Side-chain preferences of a nanobody against an ester cyclase

This site on an ester cyclase from Streptomycetaceae poses a problem of mixed chemistry. Its helices and loops place charged and polar groups beside nonpolar side chains and exposed backbone, and a binder must complement them while paying for the water it displaces. Every structure and binding outcome described here is computed, not measured.

Target sequence: MPTTLTAEQQREVIEKVFHEGLDLGDLSAADRYLTADFRNNGSHDDSMRGPEAFKHTIKIQQSAFSDIRYEILDFISMGDKAAIRWVMHGKHTGPFIGIPATGLQVQHQAIIWFRFEGDRIAERWGIVDNFTLERFLKSGGKPVGPLTPAGANGGPGAGKPAA

Starting nanobody: EVQLVESGGRLVRTGGSLRLSCAASGDTASIQIIGWFRQAPGKEREVVAEIVRNVGKIWHADFVKGRFTISRDNAKNTVYLQMNSLKPEDTAVYYCAALTIYNTNLEYNHWGQGTQVTVSS

Here is the predicted structure of the unmutated complex.
């Protein structure tokens, strides 16, 4: 029988692929942690298979943002499946989603679902909140509207971007 | 639209050096990544090196690591491939290609015509 990962081991693989690949831009992370026939479901291009699909994602993120840091906010697991909610912190230093570099610090969020085969990720489904990011970037980084409570501008946690 | 023109390919001896240039024109602000690819007769096209236009992050294929160096001059909208310690196996047509912000399927969507590099024994 192939090795079946515990939830903790699944989380560790996800953390490594995100840190080594996305934070650091190491393309070989895709080869280490993904199956040869890896599927990035939910993309418009079903012809891309295997680690190359993730290598392209790494390249796009590295082209658009600097000081990239992914943070896992929630993790759940059952059997060969795991899901995460993440936030990416970064500076918008190159074009992304049709928007030229703004220099703004962003917090970009998504929910991603994974399926494992053995000790490797075999499939990914995900919804990435590009809409909120687009609104934030086009507005010049405006976090809240006119209904913000009076104390929100000066207190801890106040003024977070609407993204 | 983006246009790419390669130059600098020629015949060189084994162990020699050569620098290729890729000049970009048109909507160059839309370019995210520029890459060098090569294709030898009877073989599939393969990536040689890539550079992120704005921040300069670089990737080289393992088979050229330590011998080839990609670089850029954004003022001239030009990307270079410095090729050292050339081997007969490096003989190929070398292509410059660009991935722009408009390509949602993660493919290089603009290609030059290619420049021939021939490495003799």
């Amino acid at each position: 029988m192939p090795t079946t990962l515990t939830a903790e081991q699944q989380r560790e693989v996800i953390e490594k692929v995100f840190h080594e690949g996305l934070d650091l831009g190491d393309l070989s992370a895709a080869d280490r942690y993904l199956t040869a026939d890896f599927r990035n479901n939910g993309s418009h291009d079903d012809s891309m298979r295997g680690p190359e699909a993730f290598k392209h994602t790494i390249k796009i993120q590295q082209s658009a943002f600097s000081d990239i840091r992914y943070e896992i906010l929630d993790f759940i697991s059952m059997g060969d499946k795991a899901a995460i909610r993440w936030v990416m912190h970064g500076k918008h230093t190159g074009p992304f989603i049709g928007i030229p570099a703004t220099g703004l610090q962003v917090q970009h969020q998504a929910i991603i679902w994974f399926r494992f085969e053995g000790d490797r990720i075999a499939e990914r489904w995900g919804i990435v909140d590009n809409f909120t990011l687009e609104r934030f970037l086009k507005s010049g980084g405006k976090p809240v509207g006119p209904l913000t409570p009076a104390g929100a501008n000066g207190g801890p946690g106040a003024g977070k971007p609407a993204a | 639209e983006v246009q790419l023109v390669e130059s600098g390919g020629r015949l060189v001896r084994t162990g020699g050096s050569l620098r290729l240039s890729c000049a970009a024109s048109g909507d160059t602000a839309s370019i995210q990544i520029i890459g060098w690819f090569r294709q030898a007769p009877g073989k599939e096209r393969e990536v040689v090196a890539e550079i992120v236009r704005n921040v300069g992050k670089i990737w080289h294929a393992d088979f050229v690591k330590g011998r080839f160096t990609i670089s850029r001059d954004n003022a001239k909208n030009t990307v270079y491939l410095q090729m050292n310690s050339l081997k007969p196996e490096d003989t190929a047509v070398y292509y410059c290609a660009a991935l722009t912000i408009y390509n949602t399927n993660l493919e290089y969507n603009h290609w030059g015509q290619g420049t021939q590099v021939t490495v003799s024994s």

Numbering is sequential along each chain, not by an antibody scheme, and residues belong to the nanobody unless marked as the target's. In the starting model, CDR1 lies against target Lys59, Ser63 and Pro95, CDR2 reaches from target Leu24 to Ser63, and CDR3 covers target His56, Ile60 and Pro95. Each mutant is compared with the parent sequence, the best design so far, and its mutations are kept only if it improves on that parent.

The Val52Ile/Lys57Arg/Asn105Gly mutant shows a predicted loss in affinity. In the parent, Val52 rests on target Ser63, Lys57 hydrogen-bonds to the backbone of target Leu24, and Asn105 has no stable contact. The mutant cannot be placed reliably, so it is only an inference that the larger CDR2 side chains fit poorly.

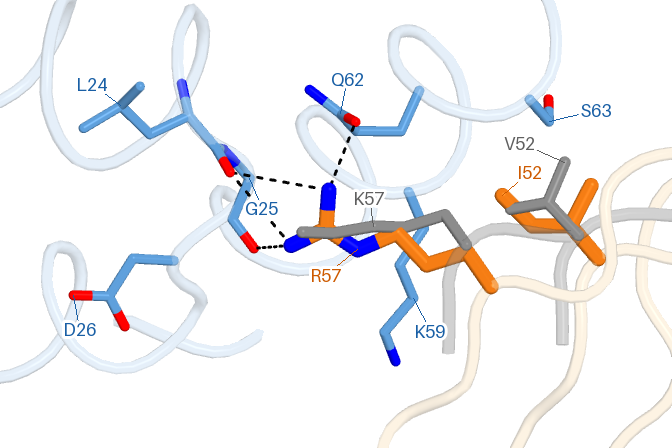
Lys57Arg and Val52Ile near target Leu24, Gly25 and Ser63, with old side chains gray, new ones orange and target residues blue. In every panel, a dashed line is a polar contact in that particular model; only those that persist from model to model count as bonds in the text.

In brief, the prediction for Ala29Arg/Ile33Thr/Val55Ile is far worse. No dependable complex emerges. Of the replaced residues, only Ile33 sits firmly on the target, at Lys59 and Ser63, so a polar threonine there is a plausible but unisolated cause.

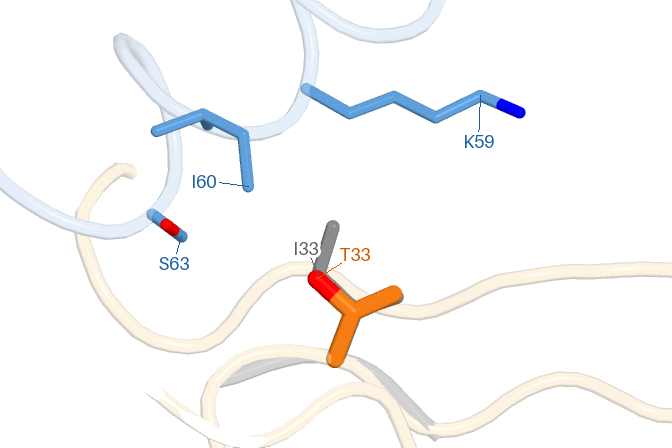
Ile33Thr laid onto the parent pose, beside target Lys59, Ile60 and Ser63.

Ile101Trp/Leu106Asn leaves the modelled hold on the target tighter. Trp101 keeps the contact with target Pro95 and extends to Gly98, a surface that may suit a broad, flat ring. Asn106 trades target Ile60 for His44 and Asp45 and adds a hydrogen bond to target His56. Either could be responsible, and both enter the parent sequence.

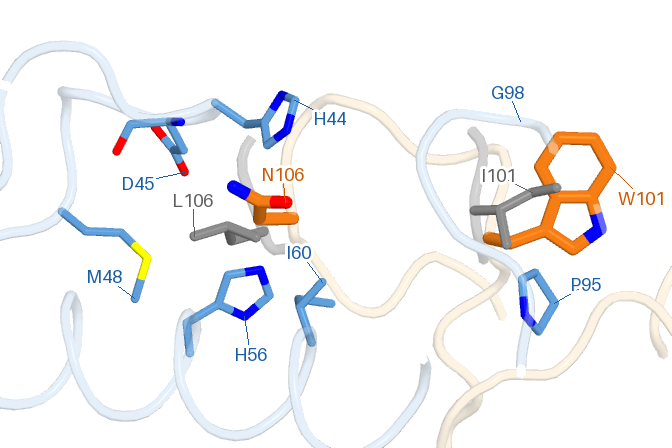
Leu106Asn and Ile101Trp with target His44, Asp45, His56, Pro95 and Gly98.

With Asn105Glu in place, predicted binding is about the same as for the parent. Both side chains merely graze target Asp45, which may explain why the added charge matters little. Asn105 stays.

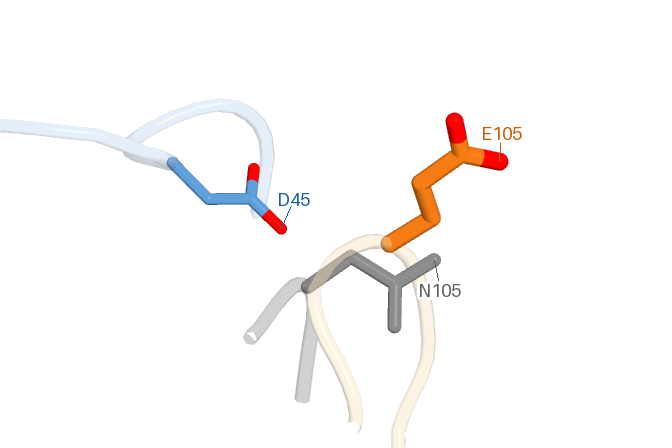
Asn105Glu beside target Asp45.

Against the target, the Glu50Arg/Glu107His form is predicted to perform far worse than the parent. Its placement is uncertain. Glu107 had been near the like-charged target Asp45, whereas Glu50 formed a salt bridge with target Lys59. Turning that attraction into repulsion is the likelier source of harm.

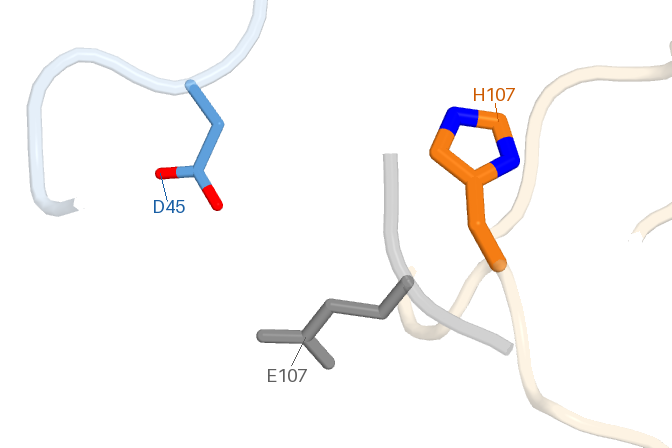
Glu107His laid onto the parent pose, near target Asp45.

Leu99His/Trp101Tyr is expected to make the nanobody bind far worse. In the parent, Leu99 lies against target His56 and Trp101 covers target Pro95 and Gly98, but the mutant has no well-defined position. Added polarity at 99, a smaller ring at 101, or both may be at fault.

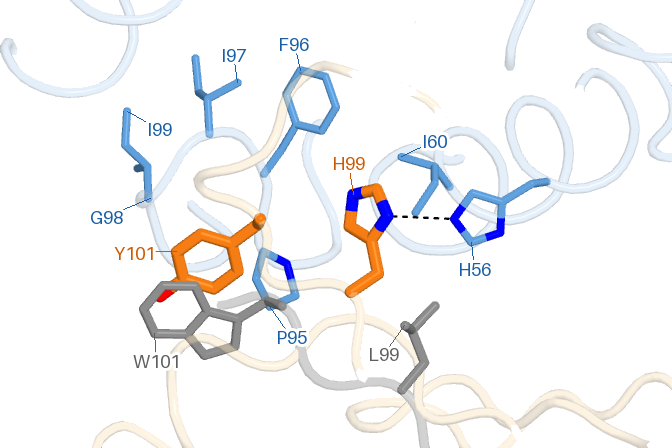
Trp101Tyr and Leu99His with target His56, Ile60, Pro95 and Gly98.

The Asn54Leu/Trp59Leu/Asn106Tyr mutant shows a large computed loss in affinity, with no reliable complex. Asn54 was peripheral, but Trp59 contacted target Leu27, Lys59 and Gln62 and hydrogen-bonded to the backbone of target Gly25, which a leucine side chain cannot do. Tyr106 may also crowd target His56.

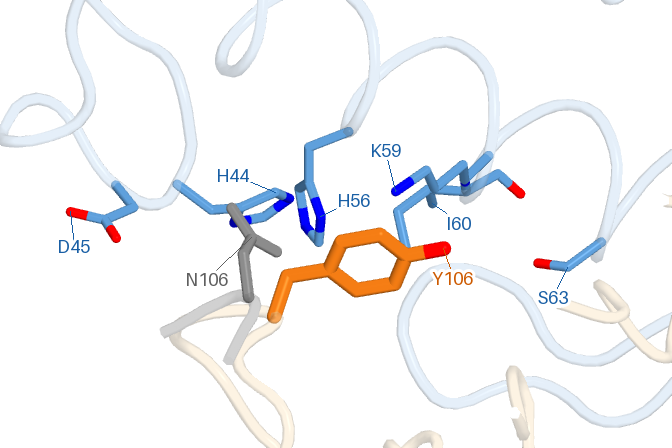
Asn106Tyr laid onto the parent pose, among target His44, Asp45 and His56.

In a word, the prediction for Gln32Ile/Val55Ser/Asn106Leu is better. Ile32 replaces hydrogen bonds to target Ser63 and the Pro95 backbone with nonpolar contact on the same residues, perhaps at a lower desolvation cost. Ser55 remains marginal. Leu106 regains target Ile60 and keeps the backbone hydrogen bond to target His56. All three carry forward, so Asn106 appears dispensable.

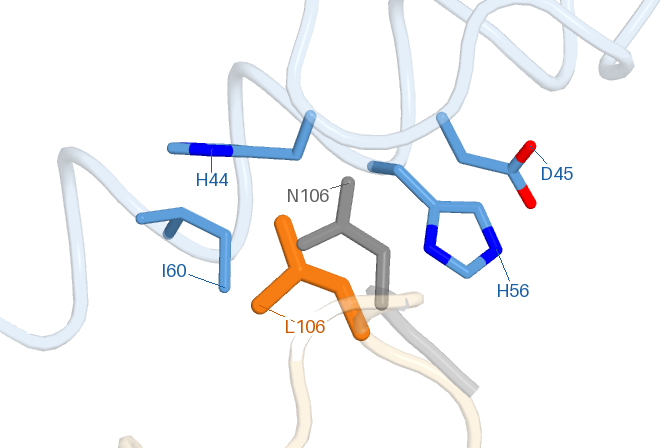
Asn106Leu with target His44, Asp45, His56 and Ile60.

Glu107Gly leaves the predicted hold tighter than the parent's. It removes a carboxylate near target Asp45, probably relieving repulsion. The loop's contacts also change: Leu99 meets target His56, Thr104 touches target Ile60 and forms a backbone hydrogen bond to target His56, and Leu106 leaves target His44 and Ile60. Glycine's flexibility may therefore contribute. The mutation is kept.

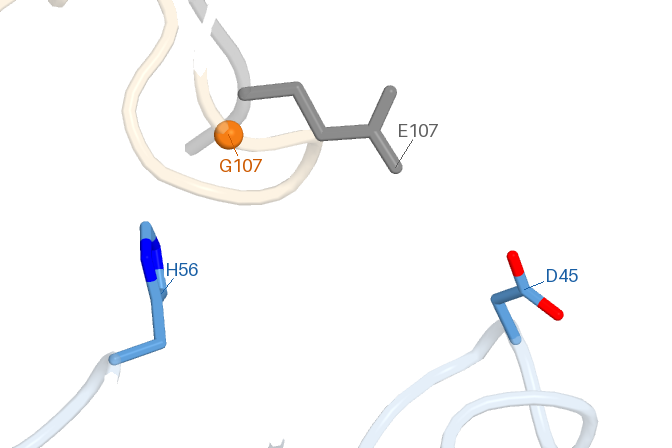
Glu107Gly with target Asp45 and His56.

With Ile32Leu/Trp101Tyr in place, modelled binding is weaker. Leu32 retains target Pro95 but loses Ser63, suggesting that the position of the side-chain branch matters. Tyr101 reaches the same target residues as tryptophan, though its smaller ring may cover them less well.

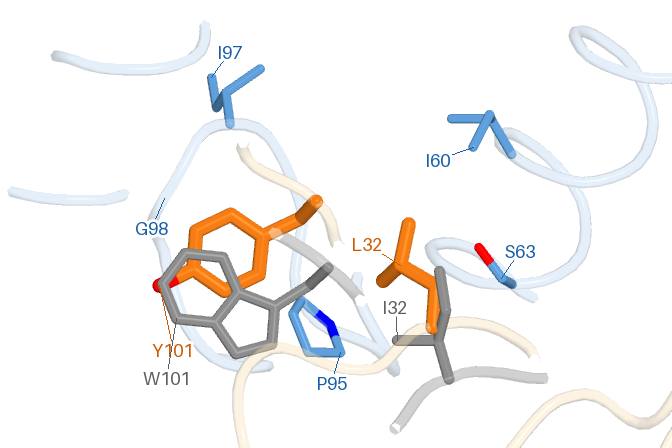
Ile32Leu and Trp101Tyr with target Ser63, Pro95 and Gly98.

The Ile32Arg/Leu99Phe/Asn105His form is predicted to perform worse than the parent. Arg32 hydrogen-bonds to target Ser63 and the Pro95 backbone, Phe99 adds target Ile60, and His105 stays peripheral. However, Ile33 loses target Ser63, Glu50 fits less closely against target Lys59, and Thr104 loses its hydrogen bond. The larger side chains may gain contacts at their neighbors' expense.

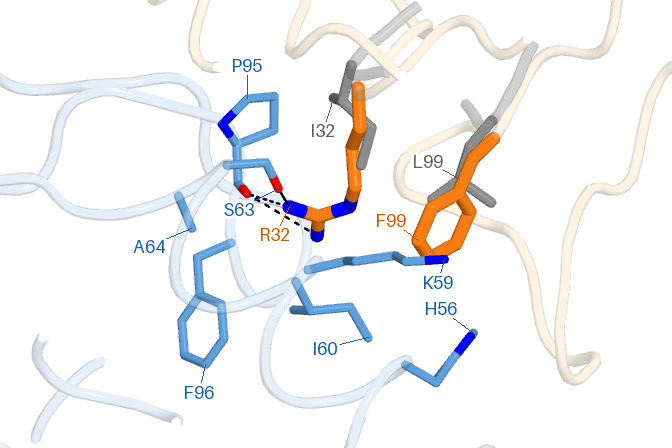
Ile32Arg and Leu99Phe with target His56, Ile60, Ser63 and Pro95.

Ile32Val/Glu50Asp is expected to make the nanobody bind worse. Val32 no longer reaches target Ser63. Asp50 preserves the salt bridge to target Lys59, but the nanobody shifts and Lys57 loses its bond to the target Leu24 backbone, possibly as a result of the shorter side chains.

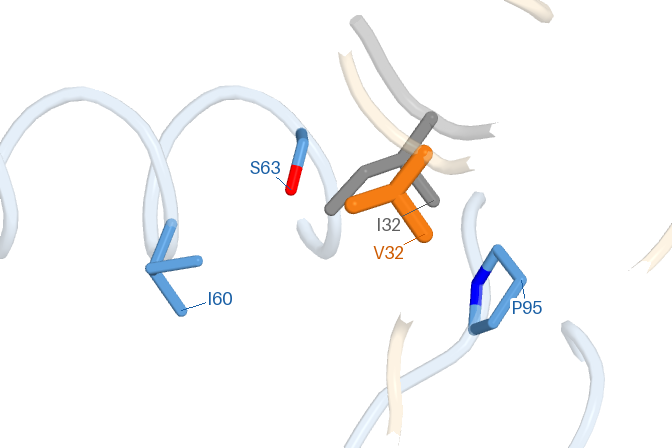
Ile32Val with target Ile60, Ser63 and Pro95.

The Val52Tyr/Lys57Glu/Asn105Thr mutant shows a large predicted loss in affinity and cannot be positioned with confidence. Tyrosine may be too bulky where Val52 met target Ser63, and glutamate cannot donate the hydrogen bond that Lys57 gave to target Leu24. Asn105 only brushed target His56.

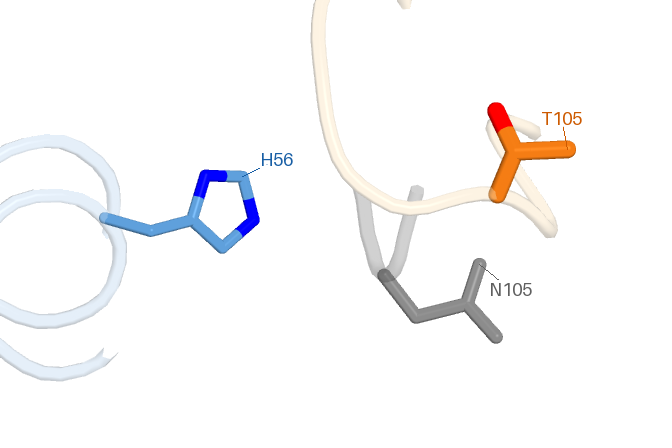
Asn105Thr laid onto the parent pose, near target His56.

In short, the computed outcome for Ile32Asp/Ile33Val/Lys57Asp is far worse. No credible complex results. In the parent arrangement, the new carboxylates would face target Pro95 and the Leu24 backbone, where burying negative charge is probably costly. The effect of shortening Ile33 cannot be separated here.

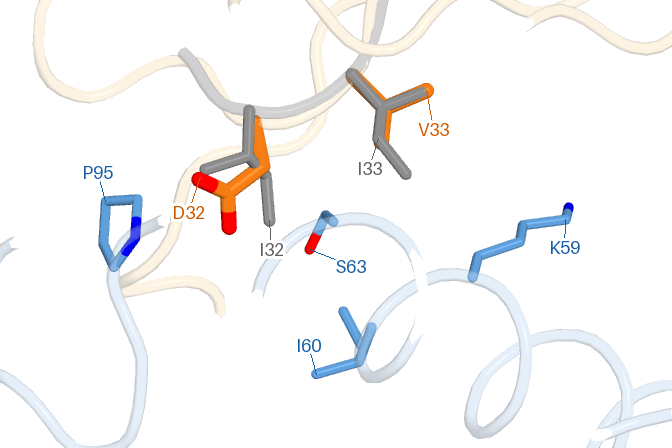
Ile32Asp and Ile33Val laid onto the parent pose, with target Lys59, Ser63 and Pro95.

Ile33Val/Ile58Ala leaves the modelled hold tighter. Val33 withdraws from target Ser63 and only skims Lys59, while position 58 has no stable contact in either form. Asn54 gains a hydrogen bond to the target Thr93 backbone, Leu106 settles on target Met48 and His56, and Thr104 loses its contacts. The mutated residues' own contacts do not explain the gain, which may be indirect. Both join the parent sequence.

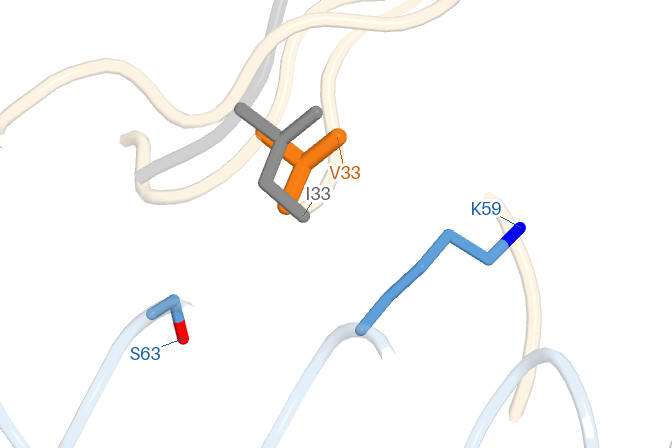
Ile33Val with target Lys59 and Ser63.

With Ile32Asn/Val33Thr in place, predicted binding is far weaker, and the complex is poorly defined. Both mutations add polarity with little change in size, suggesting that CDR1 is better kept nonpolar where it faces target Lys59, Ser63 and Pro95.

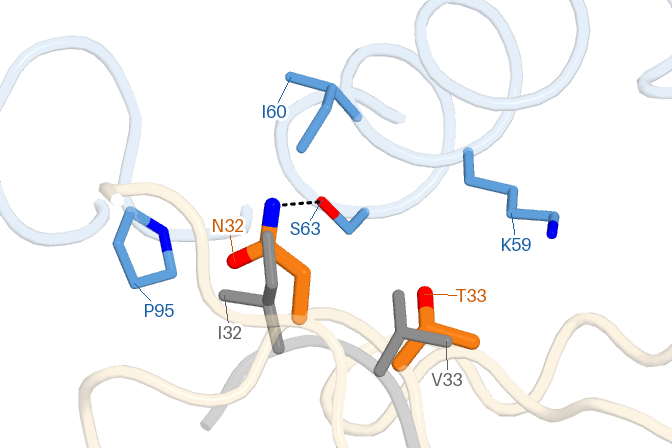
Ile32Asn and Val33Thr with target Lys59, Ser63 and Pro95.

The Val33Tyr form is predicted to perform far worse than the parent. Tyrosine presses against target Lys59, Gln62 and Ser63, where valine made little contact. Yet Glu50 loses its close fit to target Lys59, and Lys57 its packing on target Gly25 and Gln62, despite a new hydrogen bond to the latter. The ring probably crowds CDR2.

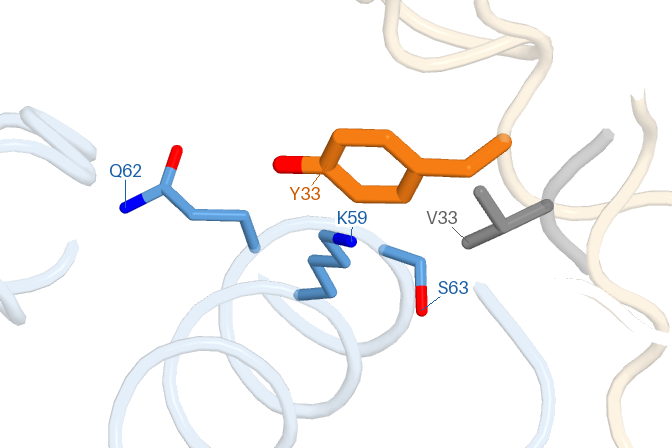
Val33Tyr with target Lys59, Gln62 and Ser63.

Val52His/Asn105Thr is expected to make the nanobody bind far worse, and it yields no trustworthy placement. Because Asn105 has no stable contact in the parent, the likelier cause is the larger, polar histidine replacing valine against target Ser63.

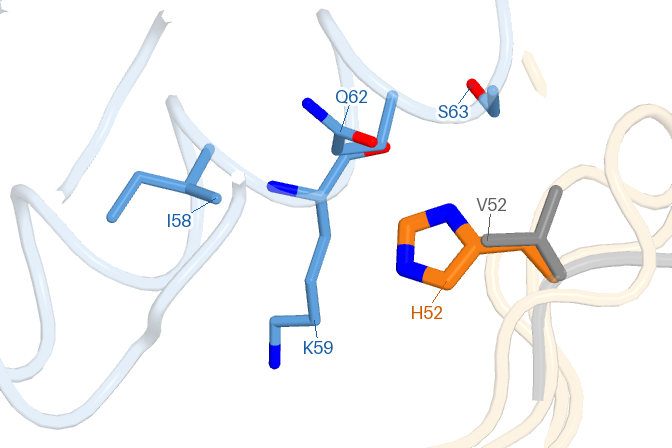
Val52His laid onto the parent pose, with target Lys59, Gln62 and Ser63.

The best design of the series carries Gln32Ile, Ile33Val, Val55Ser, Ile58Ala, Ile101Trp and Glu107Gly. It is predicted to bind far better than the starting nanobody, and its interface is modelled with confidence.

Its sequence: EVQLVESGGRLVRTGGSLRLSCAASGDTASIIVIGWFRQAPGKEREVVAEIVRNSGKAWHADFVKGRFTISRDNAKNTVYLQMNSLKPEDTAVYYCAALTWYNTNLGYNHWGQGTQVTVSS

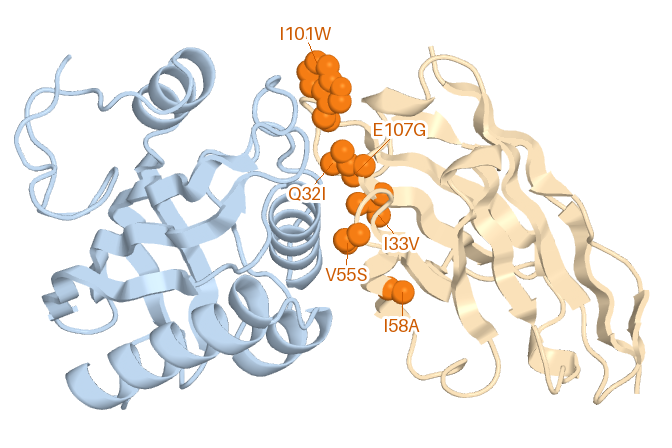
The final complex, with the target pale blue, the nanobody pale orange and side chains that differ from the start as orange spheres.

The predictions favor a CDR2 in which Glu50 pairs with target Lys59 and a small, nonpolar Val52 meets target Ser63. Asn54, Lys57 and Trp59 supply hydrogen bonds to the target backbone, and Trp59 also covers target Leu27, Lys59 and Gln62. Around target Pro95, the preferred side chains are a branched aliphatic, Ile32, and a large aromatic, Trp101. Leu99 and Leu106 provide nonpolar contact with target His56. Position 33 does best as a compact nonpolar residue, and glycine is favored over glutamate at 107, near target Asp45.

The predictions disfavor a bulky ring at 33. Less certainly, since these mutations came in combinations, they also disfavor polar or charged residues at 32, threonine at 33, rings at 52 or 99, acids at 57, a shortened or reversed charge at 50, and smaller replacements for either interface tryptophan.